The target was CcmA, a cell shape determination protein from an unclassified member of the Elusimicrobiota; the sequence used may represent just one domain. The binder was a nanobody (VHH).

Target sequence: MFGSAPRGDSREGMTLIGEEAFFHGTLSVKGSLRVEGTFEGDISDAVEIEVGVKGRILGNVAAETVVVAGEIVGNVVAAHALELLSGAKLVGDVRAPKLRIDEGASFDGSCAMGSGEDKPRRRRGKTDVETERPQAEPIS

Starting nanobody: QLQLVESGGGLVQAGGSLRLSCTASGSADMMGWFRQGPGKEREFVAVILSSRGRPYYVDSVKGRFTISRDNAKNTLYLQMNSLKSEDTAVYYCAAFELGPHFTEYWGKGTRVTVSS

Structure prediction before any mutation:
């Protein structure tokens, strides 16, 4: 199964945007969403969003957990965690209590959550991303 | 723009309880509580998505604090039980709004003092 990130509960429905699909609009998902194609717009209310290696989200995302193997261009709020898998690309700002950036992922933007100073900052490379969050695990 | 007003802070003895409230003038995508203790950096305490979802807590407050939300009143709560002296801080409500610009809103804070 794609998206091996921890999902606490999969009783909610699964929504799939397939590889050749292109969607534009606002999507509110009350369960899991897997993006293998392209979505332009905003996604909210998701429990888990998984962006496959060919998946792209162009817009903003609100979910409990976000796992990215493909690409997000936009801002992300994740109430539990954001994980960028190897080869993932995120361009935009992030607010998440837990952020994991695997080797080979690319993050261009600012992140903050849990540190004492919560000001947005532009960041490059994974070490910059983790210095402001006492709960983030180092990823080398 | 979005306005956040906290209330419920005060002086409480260790082991006691306190409930904080934060009324927002509108909705946001995620809300949470943050705190800044004497001589320390501000840290997150708890967050929750505005429309639904399970809350997430910093480890030091798990099992003692409960965040909840009343969407009809645009009000966020923090129930704080079994308070410890290290919980002494100014507690801030925060809201995070996605949109053309990523926007953060902060309340003025409400002081919580836990005495031994």
């Amino acid at each position: 199964m794609f998206g091996s990130a921890p999902r606490g509960d999969s009783r909610e429905g699964m929504t799939l945007i397939g590889e050749e699909a292109f969607f534009h609009g606002t999507l509110s998902v009350k369960g899991s969403l897997r993006v293998e194609g392209t979505f332009e717009g905003d996604i909210s209310d998701a429990v888990e969003i998984e962006v496959g290696v060919k998946g792209r989200i162009l817009g903003n995302v609100a979910a409990e957990t976000v796992v990215v193997a493909g690409e997000i261009v936009g801002n992300v709020v994740a109430a539990h965690a954001l994980e960028l898998l190897s080869g993932a690309k995120l361009v935009g700002d992030v607010r998440a209590p837990k952020l994991r950036i695997d080797e080979g992922a690319s993050f261009d933007g600012s992140c903050a959550m849990g540190s004492g100073e919560d000001k947005p900052r532009r960041r490059r490379g994974k070490t910059d991303v983790e210095t402001e969050r006492p709960q983030a695990e180092p990823i080398s | 723009q979005l306005q956040l007003v906290e209330s419920g802070g005060g002086l409480v003895q260790a082991g006691g309880s306190l409930r904080l409230s934060c009324t927002a003038s509108g909705s946001a995508d995620m809300m949470g509580w943050f705190r800044q203790g004497p001589g320390k950096e501000r840290e997150f305490v708890a967050v929750i998505l505005s429309s639904r979802g399970r809350p997430y807590y910093v480890d030091s407050v798990k099992g003692r604090f409960t965040i909840s939300r009343d969407n009809a009143k645009n009000t966020l709560y923090l129930q704080m039980n079994s308070l410890k002296s290290e919980d002494t801080a100014v507690y801030y409500c925060a809201a995070f709004e996605l949109g053309p610009h990523f926007t953060e809103y902060w309340g003025k804070g409400t002081r919580v003092t836990v005495s031994s």

Both chains are numbered sequentially, with no antibody scheme. The site spanned strands bearing the target's Asn60, Ala63, Asn75, Val77, Asp93 and Arg95, and loops bearing Asp45, Glu64, Ala79, His80, Pro97 and Met113. Every effect on binding described here, like every structure, was computed rather than measured. Each variant was built on and compared with the reference, the best design up to that point, which at first was the starting nanobody.

## Tyrosine at 98

The swap p.Leu98Tyr ranked far worse than the reference. The binder's Leu98 had nestled against Asn60, Asn75 and Val77 on the target's strands. Tyrosine is longer, stiffer and polar at its tip, so it may not have fitted there, although the variant gave no reliable pose in which to check.

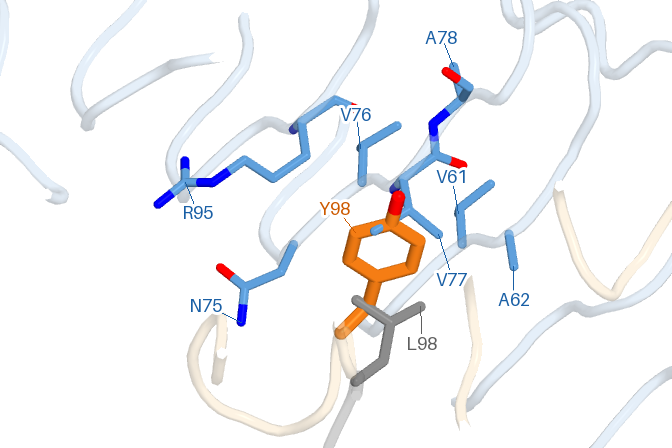
The p.Leu98Tyr swap laid onto the reference pose, with the old side chain gray, the new one orange, and target residues including Ala62, Asn75 and Val77 blue. Here and below, any dashes link polar atoms that lie close in one sampled model; the discussion ignores those that don't recur across predictions.

## Proline at 54, arginine at 56

Together, p.Arg54Pro and p.Tyr56Arg were predicted to make binding much weaker. The binder's Arg54 had formed backbone hydrogen bonds with the target's Glu64 and His80 and a salt bridge to Glu64, while Tyr56 lay against the target's His80 and Pro97. The variant could not be placed with confidence. Proline removes both a charge and a backbone NH, and arginine lacks tyrosine's aromatic ring, so either swap could have been responsible.

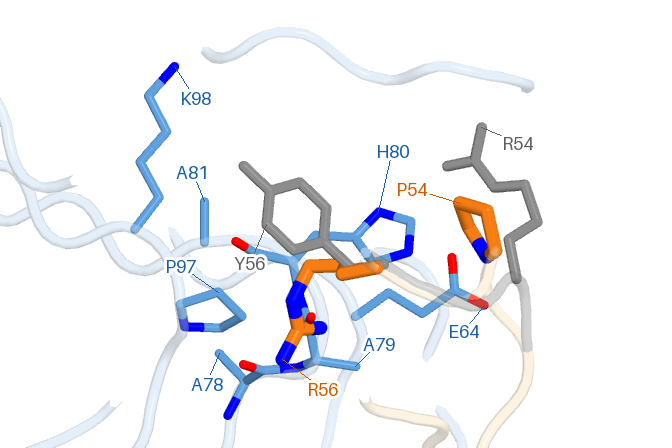
The p.Arg54Pro and p.Tyr56Arg swaps on the reference pose, with the target's Glu64, His80, Pro97 and Lys98.

## Tryptophan at 96

With p.Phe96Trp, the design ranked worse. The binder's Phe96 had rested on the target's Arg95, and aromatic rings generally make good partners for arginine. The larger indole may have been harder to accommodate, but its placement was uncertain.

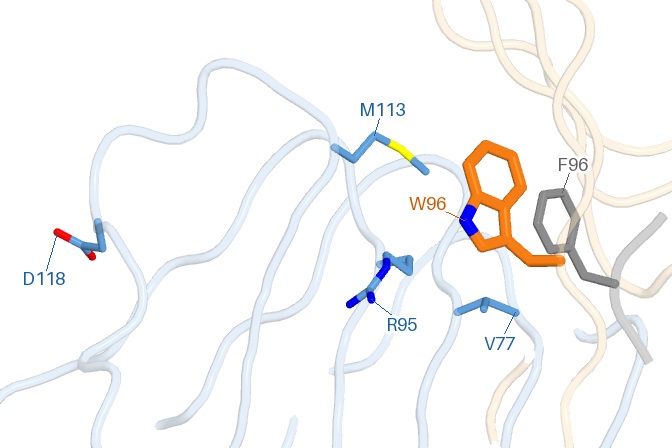
The p.Phe96Trp swap with the target's Val77, Arg95 and Met113.

## Isoleucine at 98, leucine at 102

The pair p.Leu98Ile and p.Phe102Leu was expected to hurt considerably. Both original side chains had touched the target's Asn75 and Val77, with Leu98 also reaching Asn60 and Phe102 reaching Asp93 and Arg95. The swaps kept this patch hydrophobic, which suggested a problem of shape. No dependable pose emerged, and this variant alone could not separate their effects.

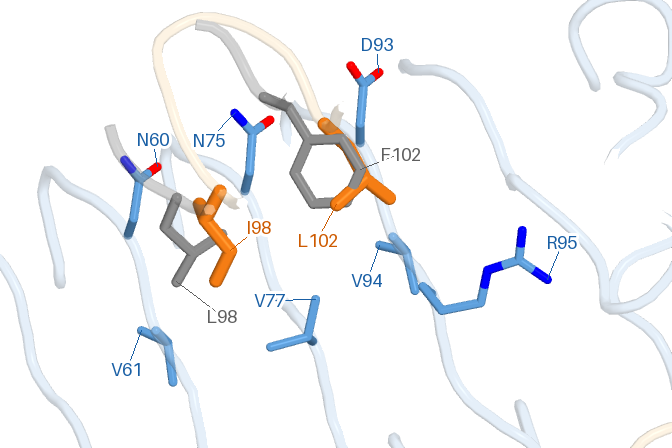
The p.Leu98Ile and p.Phe102Leu swaps with the target's Asn60, Asn75, Val77, Asp93 and Arg95.

## Phenylalanine at 29

The p.Asp29Phe variant was predicted to bind much more weakly. The binder's Asp29 had only grazed the target's Val77, and the phenylalanine variant had no well-defined pose. So slight a contact did not explain the loss; perhaps the aspartate helped shape its own loop.

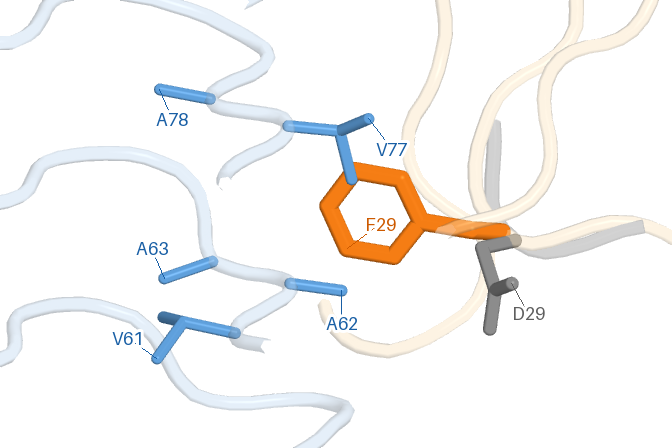
The p.Asp29Phe swap on the reference pose, with the target's Ala62, Ala63 and Val77.

## Tryptophan at 29

At the same position, p.Asp29Trp ranked far worse. Again a marginal contact with the target's Val77 gave way to an uncertain complex. Both aromatic swaps added bulk and removed a negative charge, and either change might have mattered.

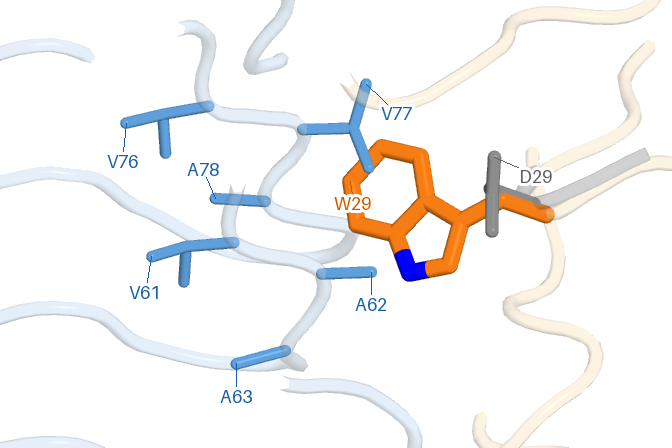
The p.Asp29Trp swap on the reference pose, with the target's Ala62, Val76 and Val77.

## Asparagine at 55

Much weaker binding was predicted for p.Pro55Asn. The binder's Pro55 had merely brushed the target's His80, and the asparagine could not be located reliably. Proline restricts the backbone, so it may have served to position its neighbours, Arg54 and Tyr56, which both engaged the target.

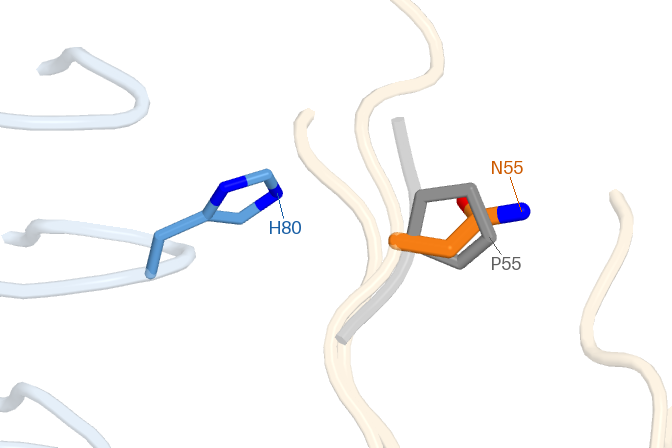
The p.Pro55Asn swap on the reference pose, with the target's His80.

## Tyrosine at 102

Adding a hydroxyl through p.Phe102Tyr made the design rank worse. The binder's Phe102 had sat among the target's Asn75, Val77, Asp93 and Arg95. The hydroxyl may have crowded that space or been costly to bury, though the new pose was too doubtful to say.

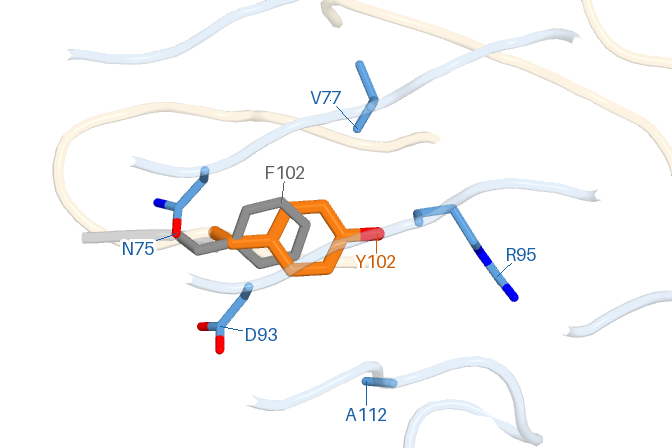
The p.Phe102Tyr swap with the target's Asn75, Val77, Asp93 and Arg95.

## Tyrosine at 51

The swap p.Ser51Tyr was expected to hurt badly. The binder's Ser51 had been hydrogen-bonded to the target's Asp45, and no trustworthy arrangement was found for its replacement. Tyrosine carries its hydroxyl much farther from the backbone and probably could not reproduce that bond.

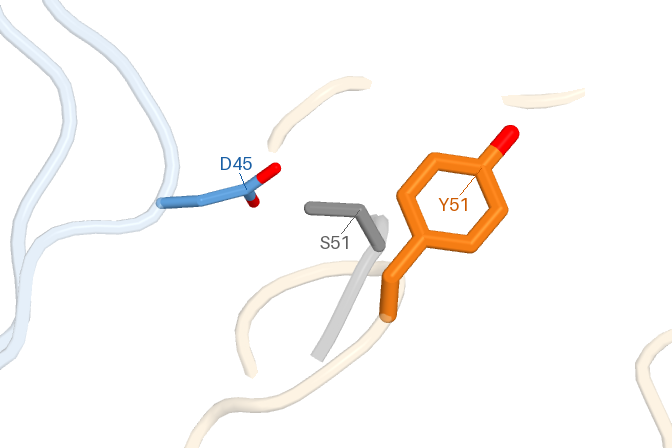
The p.Ser51Tyr swap with the target's Asp45.

## Glutamine at 104

The nanobody carrying p.Glu104Gln was predicted to bind far more weakly. Its Glu104 had formed a salt bridge with the target's Arg95. The variant's contacts were uncertain, but glutamine preserves glutamate's size, so the missing charge was the likeliest cause.

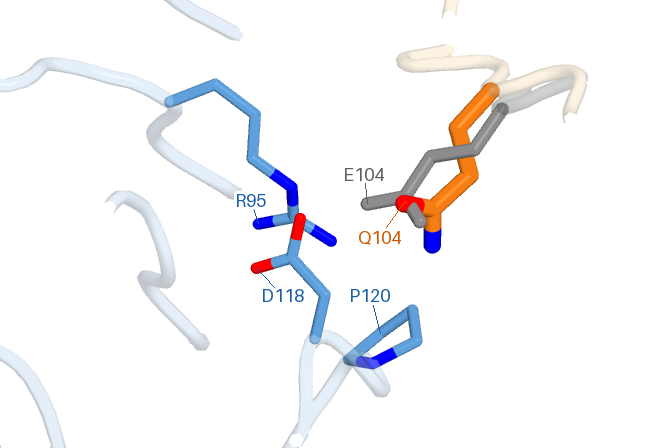
The p.Glu104Gln swap on the reference pose, with the target's Arg95, Asp118 and Pro120.

## Leucine at 55

The p.Pro55Leu variant ranked far worse. It had no convincing pose, and proline's faint contact with the target's His80 again explained little. A polar and a hydrophobic replacement had now fared alike, which supported a role for proline in holding the binder's backbone.

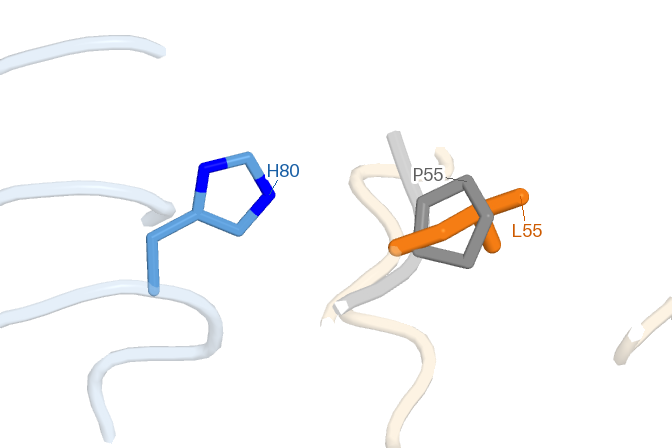
The p.Pro55Leu swap on the reference pose, with the target's His80.

## Tyrosine at 96

The prediction for p.Phe96Tyr was weaker binding. Whether the new ring still lay on the target's Arg95, as phenylalanine had, could not be established. Tyrosine and tryptophan both add size and a polar group, so the position seemed to prefer a plain phenyl ring.

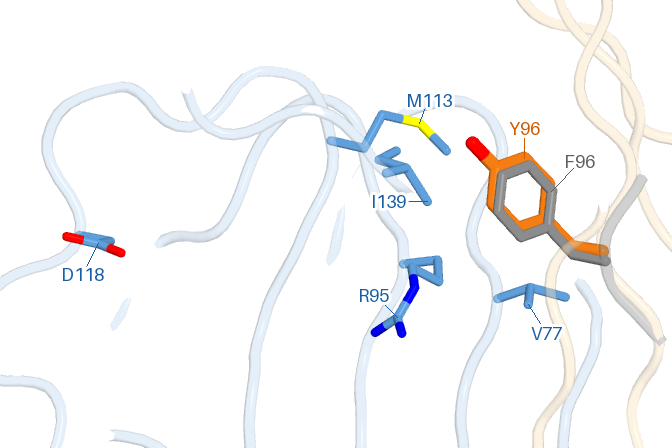
The p.Phe96Tyr swap with the target's Val77, Arg95 and Met113.

## Glycine at 54

On its own, p.Arg54Gly ranked far worse, leaving the starting nanobody as the reference. Glycine could not keep arginine's salt bridge to the target's Glu64, and its flexibility may have loosened the backbone hydrogen bonds with Glu64 and His80. Without a secure pose, these explanations could not be told apart.

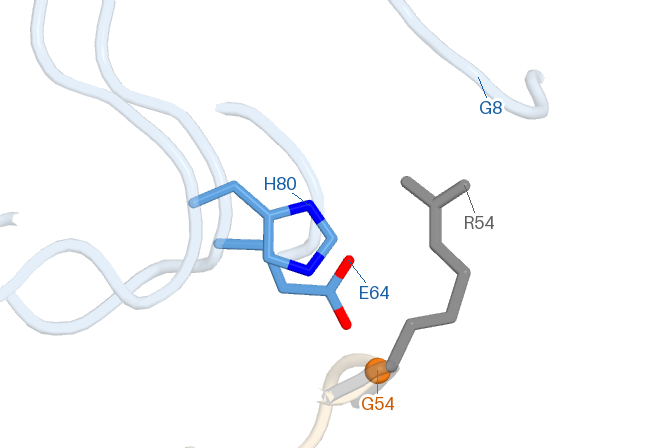
The p.Arg54Gly swap on the reference pose, with the target's Glu64 and His80.

## Leucine at 102

Made alone, p.Phe102Leu gave a variant predicted to bind much more tightly, and it became the reference. Leucine kept phenylalanine's contacts with the target's Val77, Asp93 and Arg95, lost Asn75 and gained Val94. The nanobody also shifted: its Phe34 left the target's Met113 for Arg95 and Ser115, and its Arg52 met the target's Lys30.

A smaller, nonaromatic side chain may have let the binder settle better against the strands, consistent with the poorer showing of tyrosine. The result also implicated p.Leu98Ile in the earlier double swap, either by itself or through its combination with Leu102.

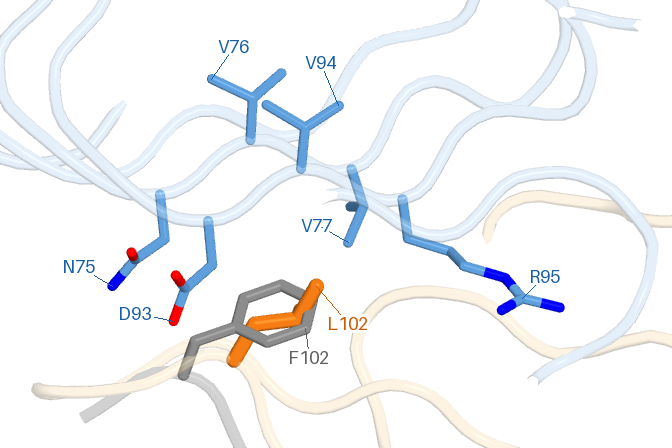
The p.Phe102Leu swap with the target's Val77, Asp93, Val94 and Arg95.

## Glycine at 52

Added to the Leu102 design, p.Arg52Gly ranked better and was carried forward. The binder's Arg52 had leaned on the target's Lys30, whereas glycine made no lasting contact with the target. Next door, the binder's Ser51 gained close packing against the target's Asp45. Removing a positive side chain from beside a lysine may have eased repulsion, or glycine may have let the loop turn more comfortably.

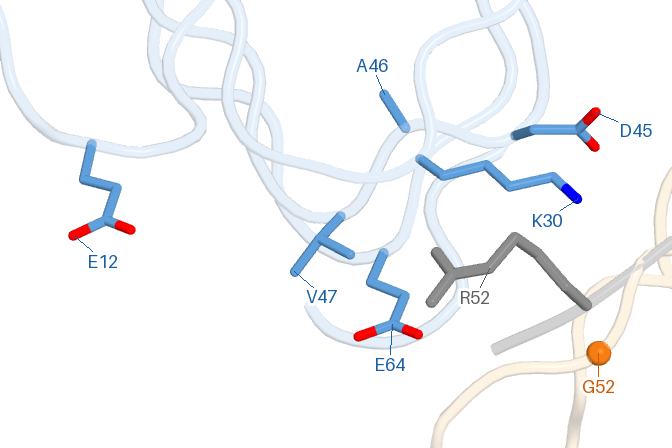
The p.Arg52Gly swap with the target's Lys30, Asp45 and Glu64.

## Asparagine at 56, tyrosine at 99

Combining p.Tyr56Asn with p.Gly99Tyr was expected to hurt greatly, and neither swap was kept. In the reference, the binder's Tyr56 covered the target's His80, Pro97 and Lys98, and its Gly99 made backbone hydrogen bonds with the target's Asn60 and Asn75. The variant yielded no credible pose. Asparagine offers less packing surface, and a ring at 99 could obstruct the backbone's close approach, but the blame could not be assigned to either alone.

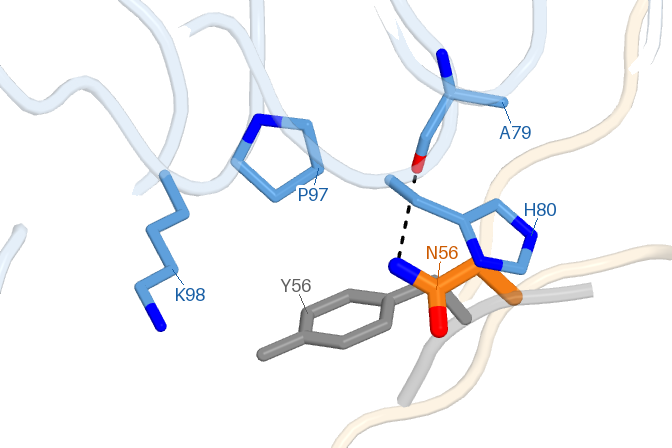
The p.Tyr56Asn swap with the target's His80, Pro97 and Lys98.

## Glutamine at 54 and 97

The variant with p.Arg54Gln and p.Glu97Gln was predicted to bind more tightly and became the reference. By this stage the binder's Arg54 no longer showed its salt bridge to the target's Glu64. Glutamine preserved the backbone hydrogen bonds with Glu64 and His80 while giving up arginine's packing against His80. Binder position 97 had no persistent target contact before or after.

The pose moved, bringing the binder's Phe34 and Phe96 onto the target's Met113 and the binder's Val47 onto the target's Pro97. A close approach of like charges, between the binder's Glu41 and the target's Glu117, also disappeared. These indirect changes may explain the gain, but neither swap was tested alone.

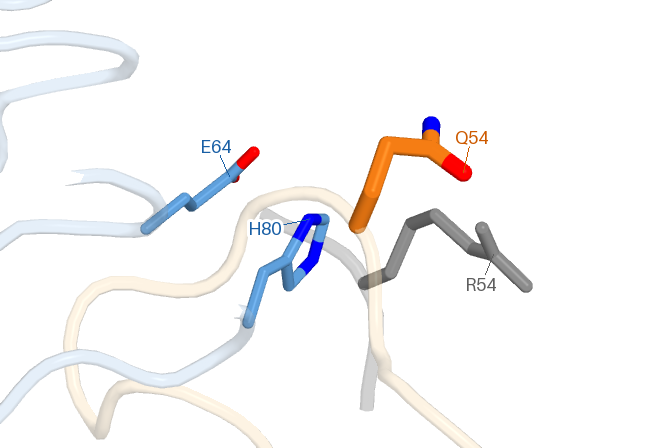
The p.Arg54Gln swap with the target's Glu64 and His80.

## The resulting design and the target's preferences

The best design overall carried p.Arg52Gly, p.Arg54Gln, p.Glu97Gln and p.Phe102Leu. It ranked far better than the start, and its interface was predicted with confidence.

Final nanobody: QLQLVESGGGLVQAGGSLRLSCTASGSADMMGWFRQGPGKEREFVAVILSSGGQPYYVDSVKGRFTISRDNAKNTLYLQMNSLKSEDTAVYYCAAFQLGPHLTEYWGKGTRVTVSS

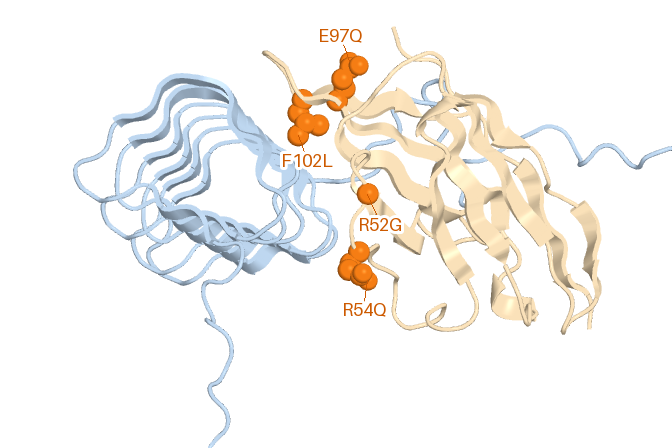
The final complex, with the target pale blue, the binder pale orange, and side chains that differ from the start as orange spheres.

On the strands around the target's Val77, the predictions favored hydrophobic side chains of a particular shape: leucine at both binder positions 98 and 102, the latter giving the only large gain. Beside them, the binder's Gly99 supplied backbone hydrogen bonds. The target's Arg95 was best served by phenylalanine at 96 and negatively charged glutamate at 104. The binder's Met30, Phe34, Phe44, Val47, Leu49 and Trp106 added further packing, but were never varied.

Along the target's loops, the favored binder had serine at 51 to bond with Asp45, glycine at 52, proline at 55, and tyrosine at 56 to lie over His80 and Pro97 and hydrogen-bond to Lys98. Position 54 appeared to need a residue that maintained the backbone bonds with Glu64 and His80, as glutamine did without a positive charge. The evidence at binder positions 56, 97 and 99 came only from paired swaps.

The predictions argued against aromatic bulk at binder positions 29, 51 and 98, rings larger than phenylalanine's at 96 and 102, glycine at 54, and the loss of Pro55 or of the charge on Glu104. Every variant that introduced a larger aromatic side chain ranked worse, so this surface appeared to reward close fit over added size.